The target was a bacterial ASCH domain-containing protein.

Target sequence: MNHLAIFTDSAIKDIFSGKKTIDSRFSLKRIPPFARVSSGDLVYIKKSGGKIMGQFKVKSVIFFDNLNEELFTKIKRDYNKYIKADKYFWNDHLESKYGTLMFISEVQPVLFPIYIEKRDRRPWVLLDDLKVVRHG

Starting nanobody binder, numbered sequentially along the chain: QVQLQESGGGLVQAGGSLRLSCAASGFTVSTADMGWYRQAPGKEREFVAAIYSSGGTNYADSVKGRFTISRDNAKNTVYLQMNSLKPEDTAVYYCAASGYRGGTLKDYWGQGTQVTVSS

Here is the predicted structure of the unmutated complex.
């Protein structure tokens, strides 16, 4: 399964430098990537409002389907050194019920950033629903 | 097999011009993003110019206004016209292509061509 996901500039920098090795997604509802991403999946890294900057392979995944504040705080404490998220991220998602931790591998930046002309603004999209990849 | 073959490098005096060519085989140049990187001795490989499948272009600040990238679809070739050359432009110039094949991003590199700018 291929995915297209939006990342902040700081997250992209940290992925390409190897500092961020876990991507975390939290939500109130059962939405992608929760229960929709698997080991071996490819994730295309898109900058907000812009270009595909690269890709990574999902090495492994952990799902949390009954988050509470205590478990959420434990996740932050145990994993943020790999997630590299700031305090605003953790505060914004404190009430989440669903979580997905994706262990990042095989990071590949693009040589020349790829422009996409799609109007889908969702932060995580399953690419079976979208044909956004250019062929060489 | 995808292959990129550079040509047109050489020795040139400062202020002079060269045109580099990158002949591609194994894919159609108009369907890929293509461009040039360069590497001087002891330095990291750096971006020079790109031409996208859309026809749009991008240049490094150090070469903007002096270098022009173009594409000839009939010859399946990308060019780098280098004008007002400076000693600082001395490097091995590499052609590169980037695109998705089989749903995976793949990069291809040429062997490089030497450009030497004497003062």
């Amino acid at each position: 399964m291929n995915h297209l996901a939006i990342f902040t500039d700081s997250a992209i920098k940290d992925i390409f430098s190897g500092k961020k090795t876990i991507d975390s997604r939290f939500s109130l509802k059962r939405i992608p990537p929760f229960a929709r991403v698997s080991s071996g999946d490819l994730v295309y890294i898109k900058k907000s409002g812009g270009k595909i900057m690269g890709q990574f392979k999902v090495k492994s995944v952990i799902f949390f389907d009954n988050l509470n504040e205590e478990l959420f705080t434990k996740i932050k404490r145990d994993y943020n050194k790999y997630i590299k998220a700031d305090k605003y991220f953790w505060n914004d998602h404190l009430e989440s019920k669903y979580g997905t931790l994706m262990f990042i591998s095989e990071v590949q930046p693009v040589l020349f950033p790829i422009y996409i002309e799609k109007r889908d603004r969702r932060p995580w999209v399953l690419l079976d629903d979208l044909k956004v990849v250019r062929h060489g | 097999q995808v292959q990129l073959q550079e040509s047109g490098g050489g020795l040139v005096q400062a202020g002079g011009s060269l045109r580099l060519s990158c002949a591609a085989s194994g894919f159609t140049v108009s369907t890929a993003d293509m461009g040039w990187y360069r590497q001087a001795p002891g330095k990291e490989r750096e971006f020079v110019a790109a031409i996208y499948s859309s026809g749009g272009t991008n240049y490094a600040d150090s070469v903007k206004g002096r270098f022009t990238i173009s594409r000839d679809n009939a010859k399946n070739t990308v060019y780098l016209q280098m004008n007002s050359l400076k000693p600082e432009d001395t490097a091995v110039y590499y052609c590169a292509a980037s695109g998705y094949r089989g749903g995976t991003l793949k990069d291809y590199w040429g062997q490089g061509t030497q450009v030497t700018v004497s003062s």

All structures and changes in binding were computational predictions, and none was confirmed by experiment.

## Candidate 1: D107N

The CDR3 substitution D107N ranked higher than the starting design and became the baseline. The starting binder could not be placed reliably on the target, whereas N107 hydrogen-bonded to the backbone of target P109 and rested against target L111. Unlike aspartate, asparagine is neutral and can donate a hydrogen bond, which probably suited this exposed backbone.

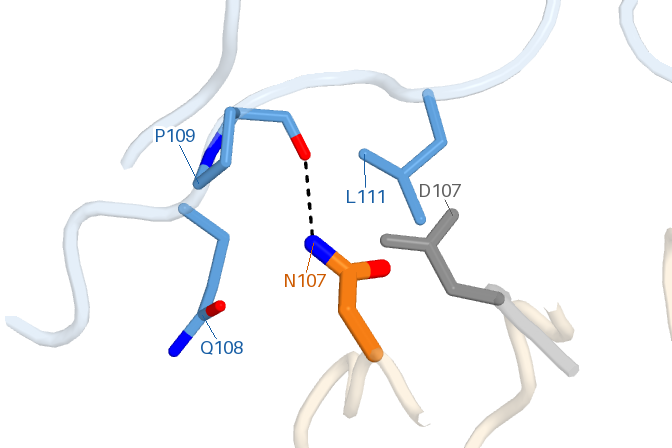
D107N near target Q108, P109 and L111, with the old side chain gray, the new one orange and target residues blue. These views use one predicted model apiece and draw its polar contacts as dashes; the text counts only contacts that most of the models share.

## Candidate 2: Y52G

Y52G, in CDR2, ranked lower than the baseline and was dropped. Binder Y52 had packed against target F112, R134 and H135 and hydrogen-bonded to the backbone of P113. With glycine, no reliable binding mode emerged, suggesting that the ring helped hold the binder in place.

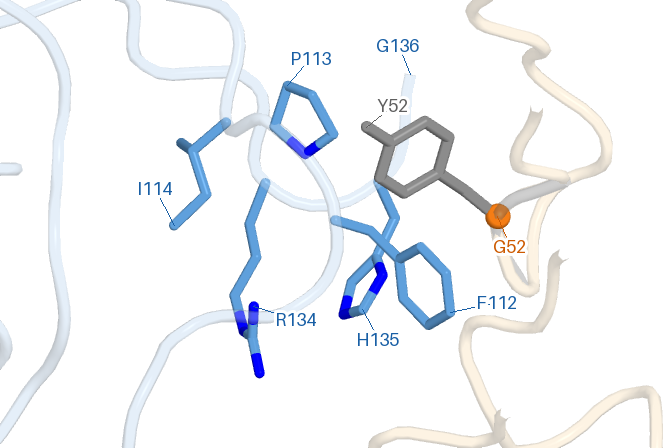
Y52G laid onto the earlier design's pose, near target F112, P113, R134 and H135.

## Candidate 3: S54Y

The ranking was essentially unchanged by S54Y in CDR2, which was not retained. Serine had hydrogen-bonded to the backbone of target H135, while tyrosine instead lay against target R134 and H135. The added packing may have roughly offset the lost bond.

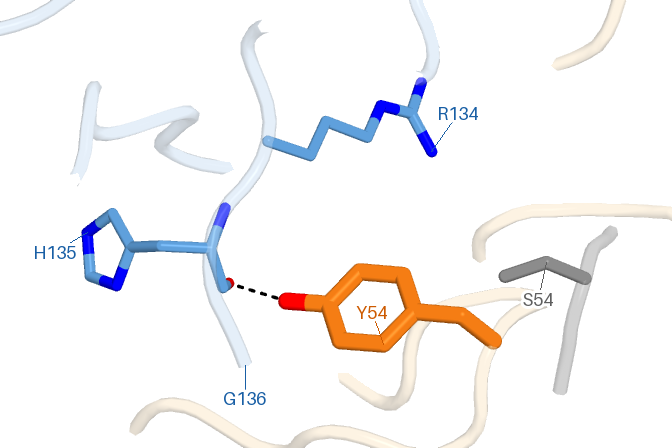
S54Y beside target R134, H135 and G136.

## Candidate 4: Y52E

Y52E in CDR2 was expected to hurt binding, and the baseline stood. The tyrosine's contacts with target F112, P113, R134 and H135 gave way to an uncertain placement. Glutamate could in principle pair with R134, but this result and Y52G together suggested that the position depended on aromatic packing.

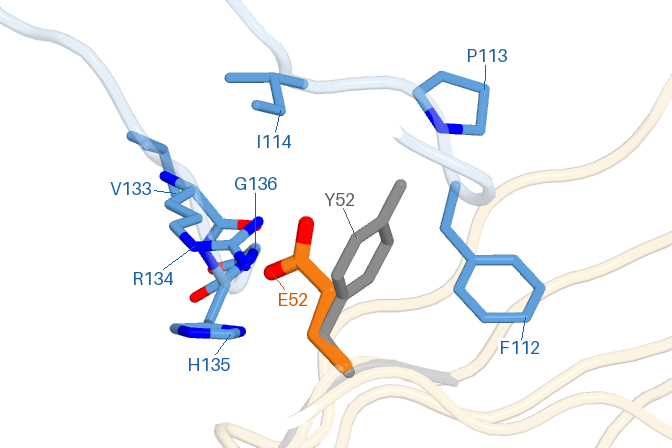
Y52E laid onto the earlier design's pose, near target F112, P113, R134 and H135.

## Candidate 5: S98F

With S98F in CDR3, the design ranked lower and was set aside. Binder S98 had sat against target F112, and the variant could not be positioned with confidence. Two phenyl rings can pack well together, but there may have been no room here for a second rigid ring.

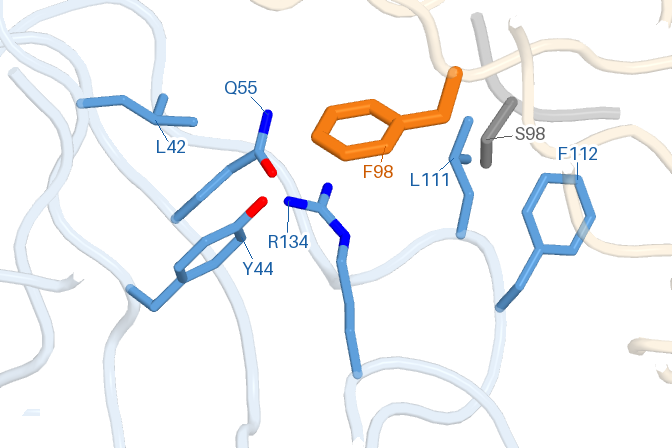
S98F with surrounding target residues, including L111, F112 and R134.

## Candidate 6: D33N, A96L and N107F

Combining D33N in CDR1 with A96L and N107F in CDR3 gave a design that ranked far lower, and none was kept. In the baseline, binder D33 and A96 both touched target F112, and D33 also formed a salt bridge with target R134 and a hydrogen bond to H135. Binder N107 engaged target P109 and L111.

The variant had no dependable pose. Loss of charge, crowding near F112 and removal of the amide at 107 were all plausible causes that could not be separated.

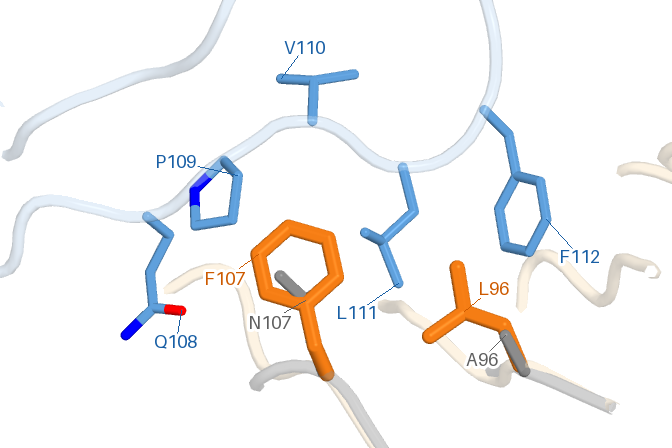
N107F and A96L laid onto the earlier design's pose, along target Q108 to F112.

## Candidate 7: Y100F and T104L

Together, the CDR3 substitutions Y100F and T104L ranked higher and entered the baseline. Binder Y100 had only grazed target L42 and Q55, whereas F100 packed against target Y44, I114 and L130. Position 104 exchanged a hydrogen bond to target E106 for contact with target L42.

The backbones of binder G103 and L105 gained hydrogen bonds to target Y44 and Q55, respectively, while framework Y37 and F47 lost packing against target L111 and P113. The more hydrophobic loop appeared to sit better on this nonpolar surface, although neither substitution could be credited alone.

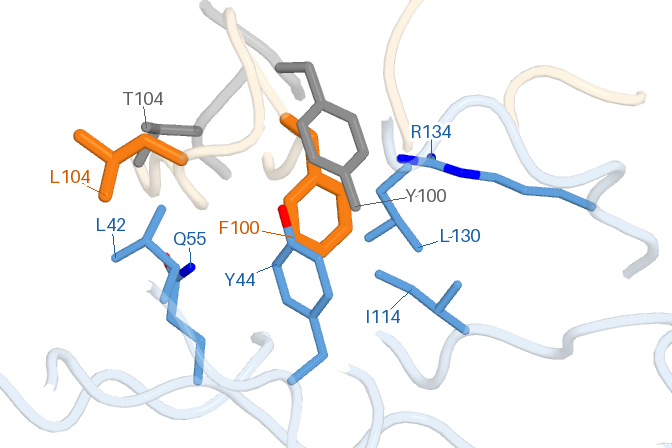
Y100F and T104L near target L42, Y44, I114 and L130, with the old binder laid onto the new pose.

## Candidate 8: N58D

N58D, in CDR2, was expected to hurt and was not adopted. The asparagine had made no persistent contact. Aspartate only brushed target H135, and binder Y52 lost its packing against target G136. A negative charge at the edge of the interface, without a good partner, may have been unfavorable.

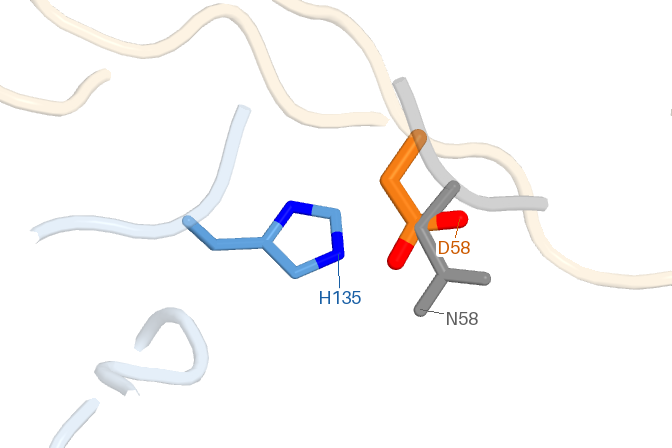
N58D beside target H135.

## Candidate 9: S98R and F100L

The CDR3 pair S98R and F100L ranked far lower, leaving the baseline intact. Binder S98 had lightly touched target L111 and F112, and F100 had packed against target Y44, I114 and L130. The variant's placement was unresolved. A long, charged side chain beside nonpolar residues could have been costly, as could altered packing at 100, but neither was tested alone.

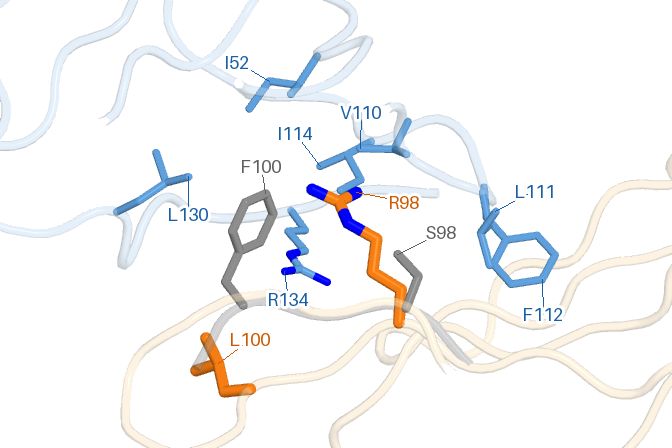
S98R and F100L laid onto the earlier design's pose, near target L111, F112, I114 and L130.

## Candidate 10: G99F and L104R

A design carrying G99F and L104R in CDR3 ranked lower and was discarded. Binder G99 had no stable contact, L104 had rested on target L42, and the new complex could not be modelled reliably. Arginine may have been a poor partner for that leucine, or phenylalanine may have distorted the loop.

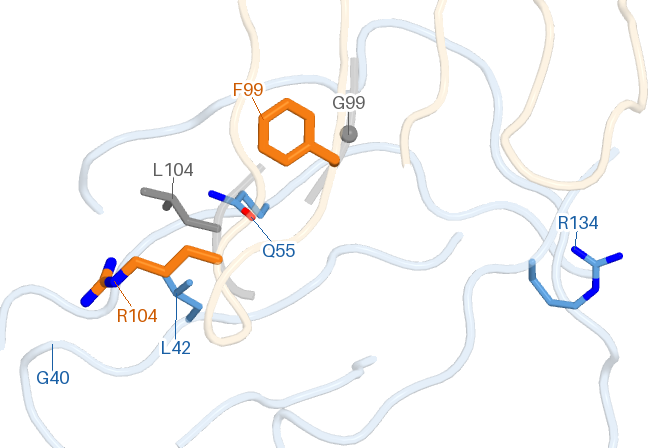
L104R and G99F with target G40, L42, Q55 and R134.

## Candidate 11: G56S, S98Q and G99R

G56S in CDR2, with S98Q and G99R in CDR3, ranked far higher, and all three were carried forward. Where binder S98 had made only marginal contact, Q98 hydrogen-bonded to the backbone of target L111 and F112 and packed against F112. Position 56 still only skimmed target G136, and position 99 still lacked a steady partner. Binder D33 and Y52 gained packing against target R134, and Y52 also against H135.

Glutamine offered the clearest explanation, since its flexible, neutral amide could reach the backbone without the bulk of phenylalanine or the charge of arginine. Its contribution was not isolated, however.

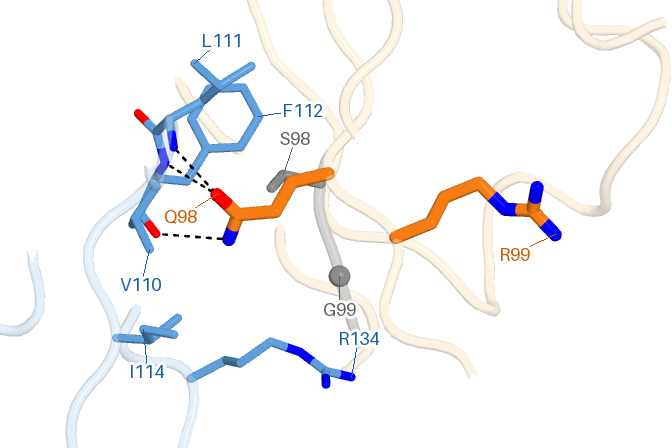
S98Q and G99R near target V110, L111, F112, I114 and R134.

## Candidate 12: N58Q and G103F

N58Q in CDR2 and G103F in CDR3 left the ranking about level, and neither was retained. Binder F103 kept the backbone hydrogen bonds to target Y44 and Q55 and added packing against target N2, Y44 and L127. Binder N58 had packed against target G136, but Q58 only grazed it and P113. Binder D33 and Y52 also lost the packing they had just gained, so gains and losses may have cancelled.

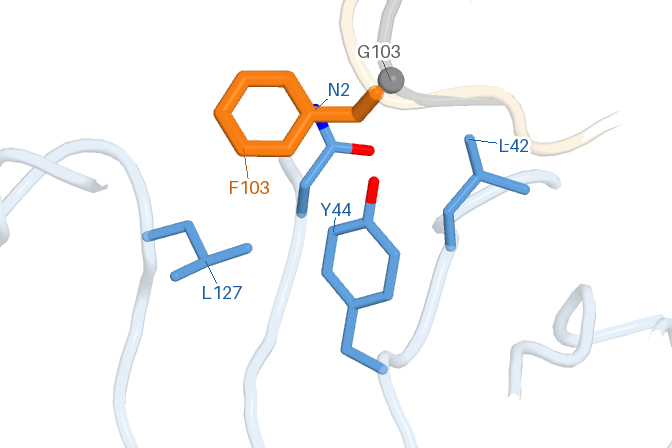
G103F among target N2, L42, Y44 and L127.

## Candidate 13: G103T

G103T in CDR3 ranked lower, so glycine stayed. Threonine preserved the backbone bonds to target Y44 and Q55 and added a hydrogen bond and packing with target N2. In CDR2, however, S53 lost its hydrogen bond to target R134, and N58 its contact with target G136. As in the preceding candidate, a side chain at 103 coincided with losses elsewhere, perhaps through a shift of the whole binder.

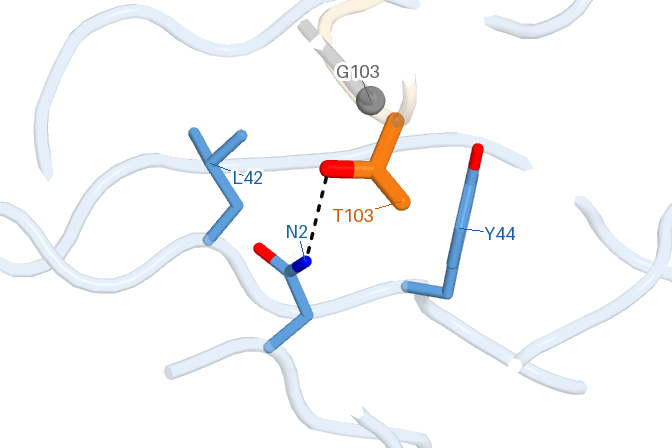
G103T beside target N2, L42 and Y44.

## Candidate 14: L105T

The CDR3 substitution L105T was expected to hurt severely and was rejected. Leucine had packed against target Q55, Q108 and V110, with its backbone hydrogen-bonded to Q55. Threonine made only a backbone hydrogen bond to target Q108. Binder D33, Y52 and S53 also lost interactions with target R134, while binder F47 and Q98 gained packing against target P113 and L111, respectively. The shorter, more polar side chain probably could not fill the site that anchored the loop.

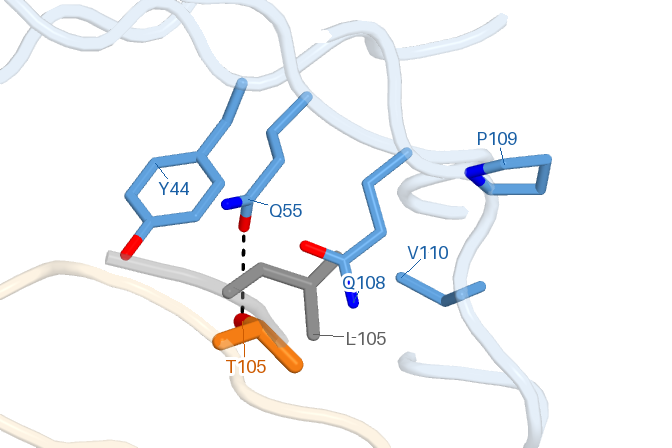
L105T with target Y44, Q55, Q108, P109 and V110.

## Candidate 15: F100I

F100I in CDR3 ranked higher and became the baseline. Phenylalanine had contacted target Y44, I114 and R134, whereas isoleucine packed against I114 and H135. Binder D33 gave up its packing and salt bridge with target R134, gaining packing against target F112 and H135 and a hydrogen bond to H135. Binder Y52 lost its bond to the backbone of target P113.

The smaller, branched side chain may have let H135 settle closer to the binder. Leucine had been tried here only alongside S98R, so that earlier result had not ruled out an aliphatic residue.

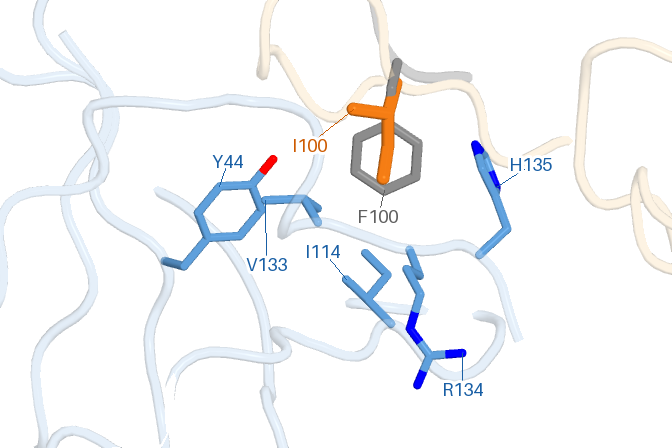
F100I near target Y44, I114, V133, R134 and H135.

## Overall result

Candidate 15 was the best design and ranked far higher than the start, with a confidently predicted interface. It carried G56S, S98Q, G99R, Y100I, T104L and D107N.

Final sequence: QVQLQESGGGLVQAGGSLRLSCAASGFTVSTADMGWYRQAPGKEREFVAAIYSSGSTNYADSVKGRFTISRDNAKNTVYLQMNSLKPEDTAVYYCAAQRIRGGLLKNYWGQGTQVTVSS

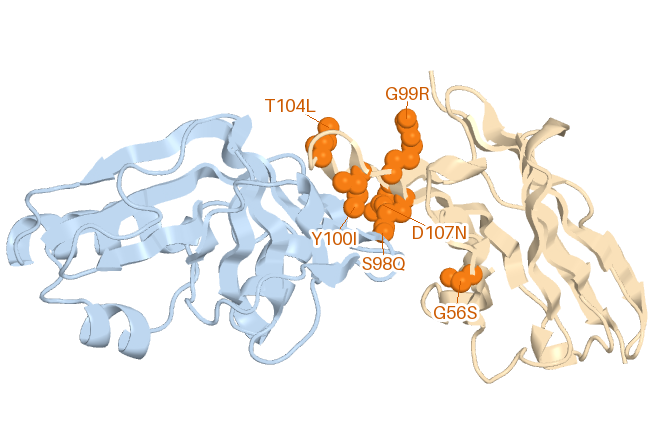
The final complex, with the target pale blue, the binder pale orange and side chains that differ from the start as orange spheres.

## What the predictions favored

The predictions favored a binder that surrounded target L111 and F112 and hydrogen-bonded to the neighboring backbone. Binder D33, Y37, F47, A50, Y52, A96 and Q98 enclosed F112, while binder Y37, N107 and W109 covered L111. A neutral amide was preferred at binder position 107, and probably at 98, both of which reached that backbone.

Elsewhere on the binder, the preferred side chains were an aromatic tyrosine at 52, leucine at 105 against target Q55, Q108 and V110, and isoleucine at 100 against target I114 and H135. Leucine at 104, on target L42, was supported only by combined substitutions. Glycine sufficed at 103, where the backbone bonded to target Y44 and Q55.

The predictions argued against glycine or glutamate at 52, aspartate at 58, phenylalanine at 98, and threonine at 103 or especially 105. Arginine at 98 or 104 and bulky residues at 96 or 107 were suspect, though never tested singly. Added contacts at the periphery brought no predicted benefit when existing ones were lost in exchange.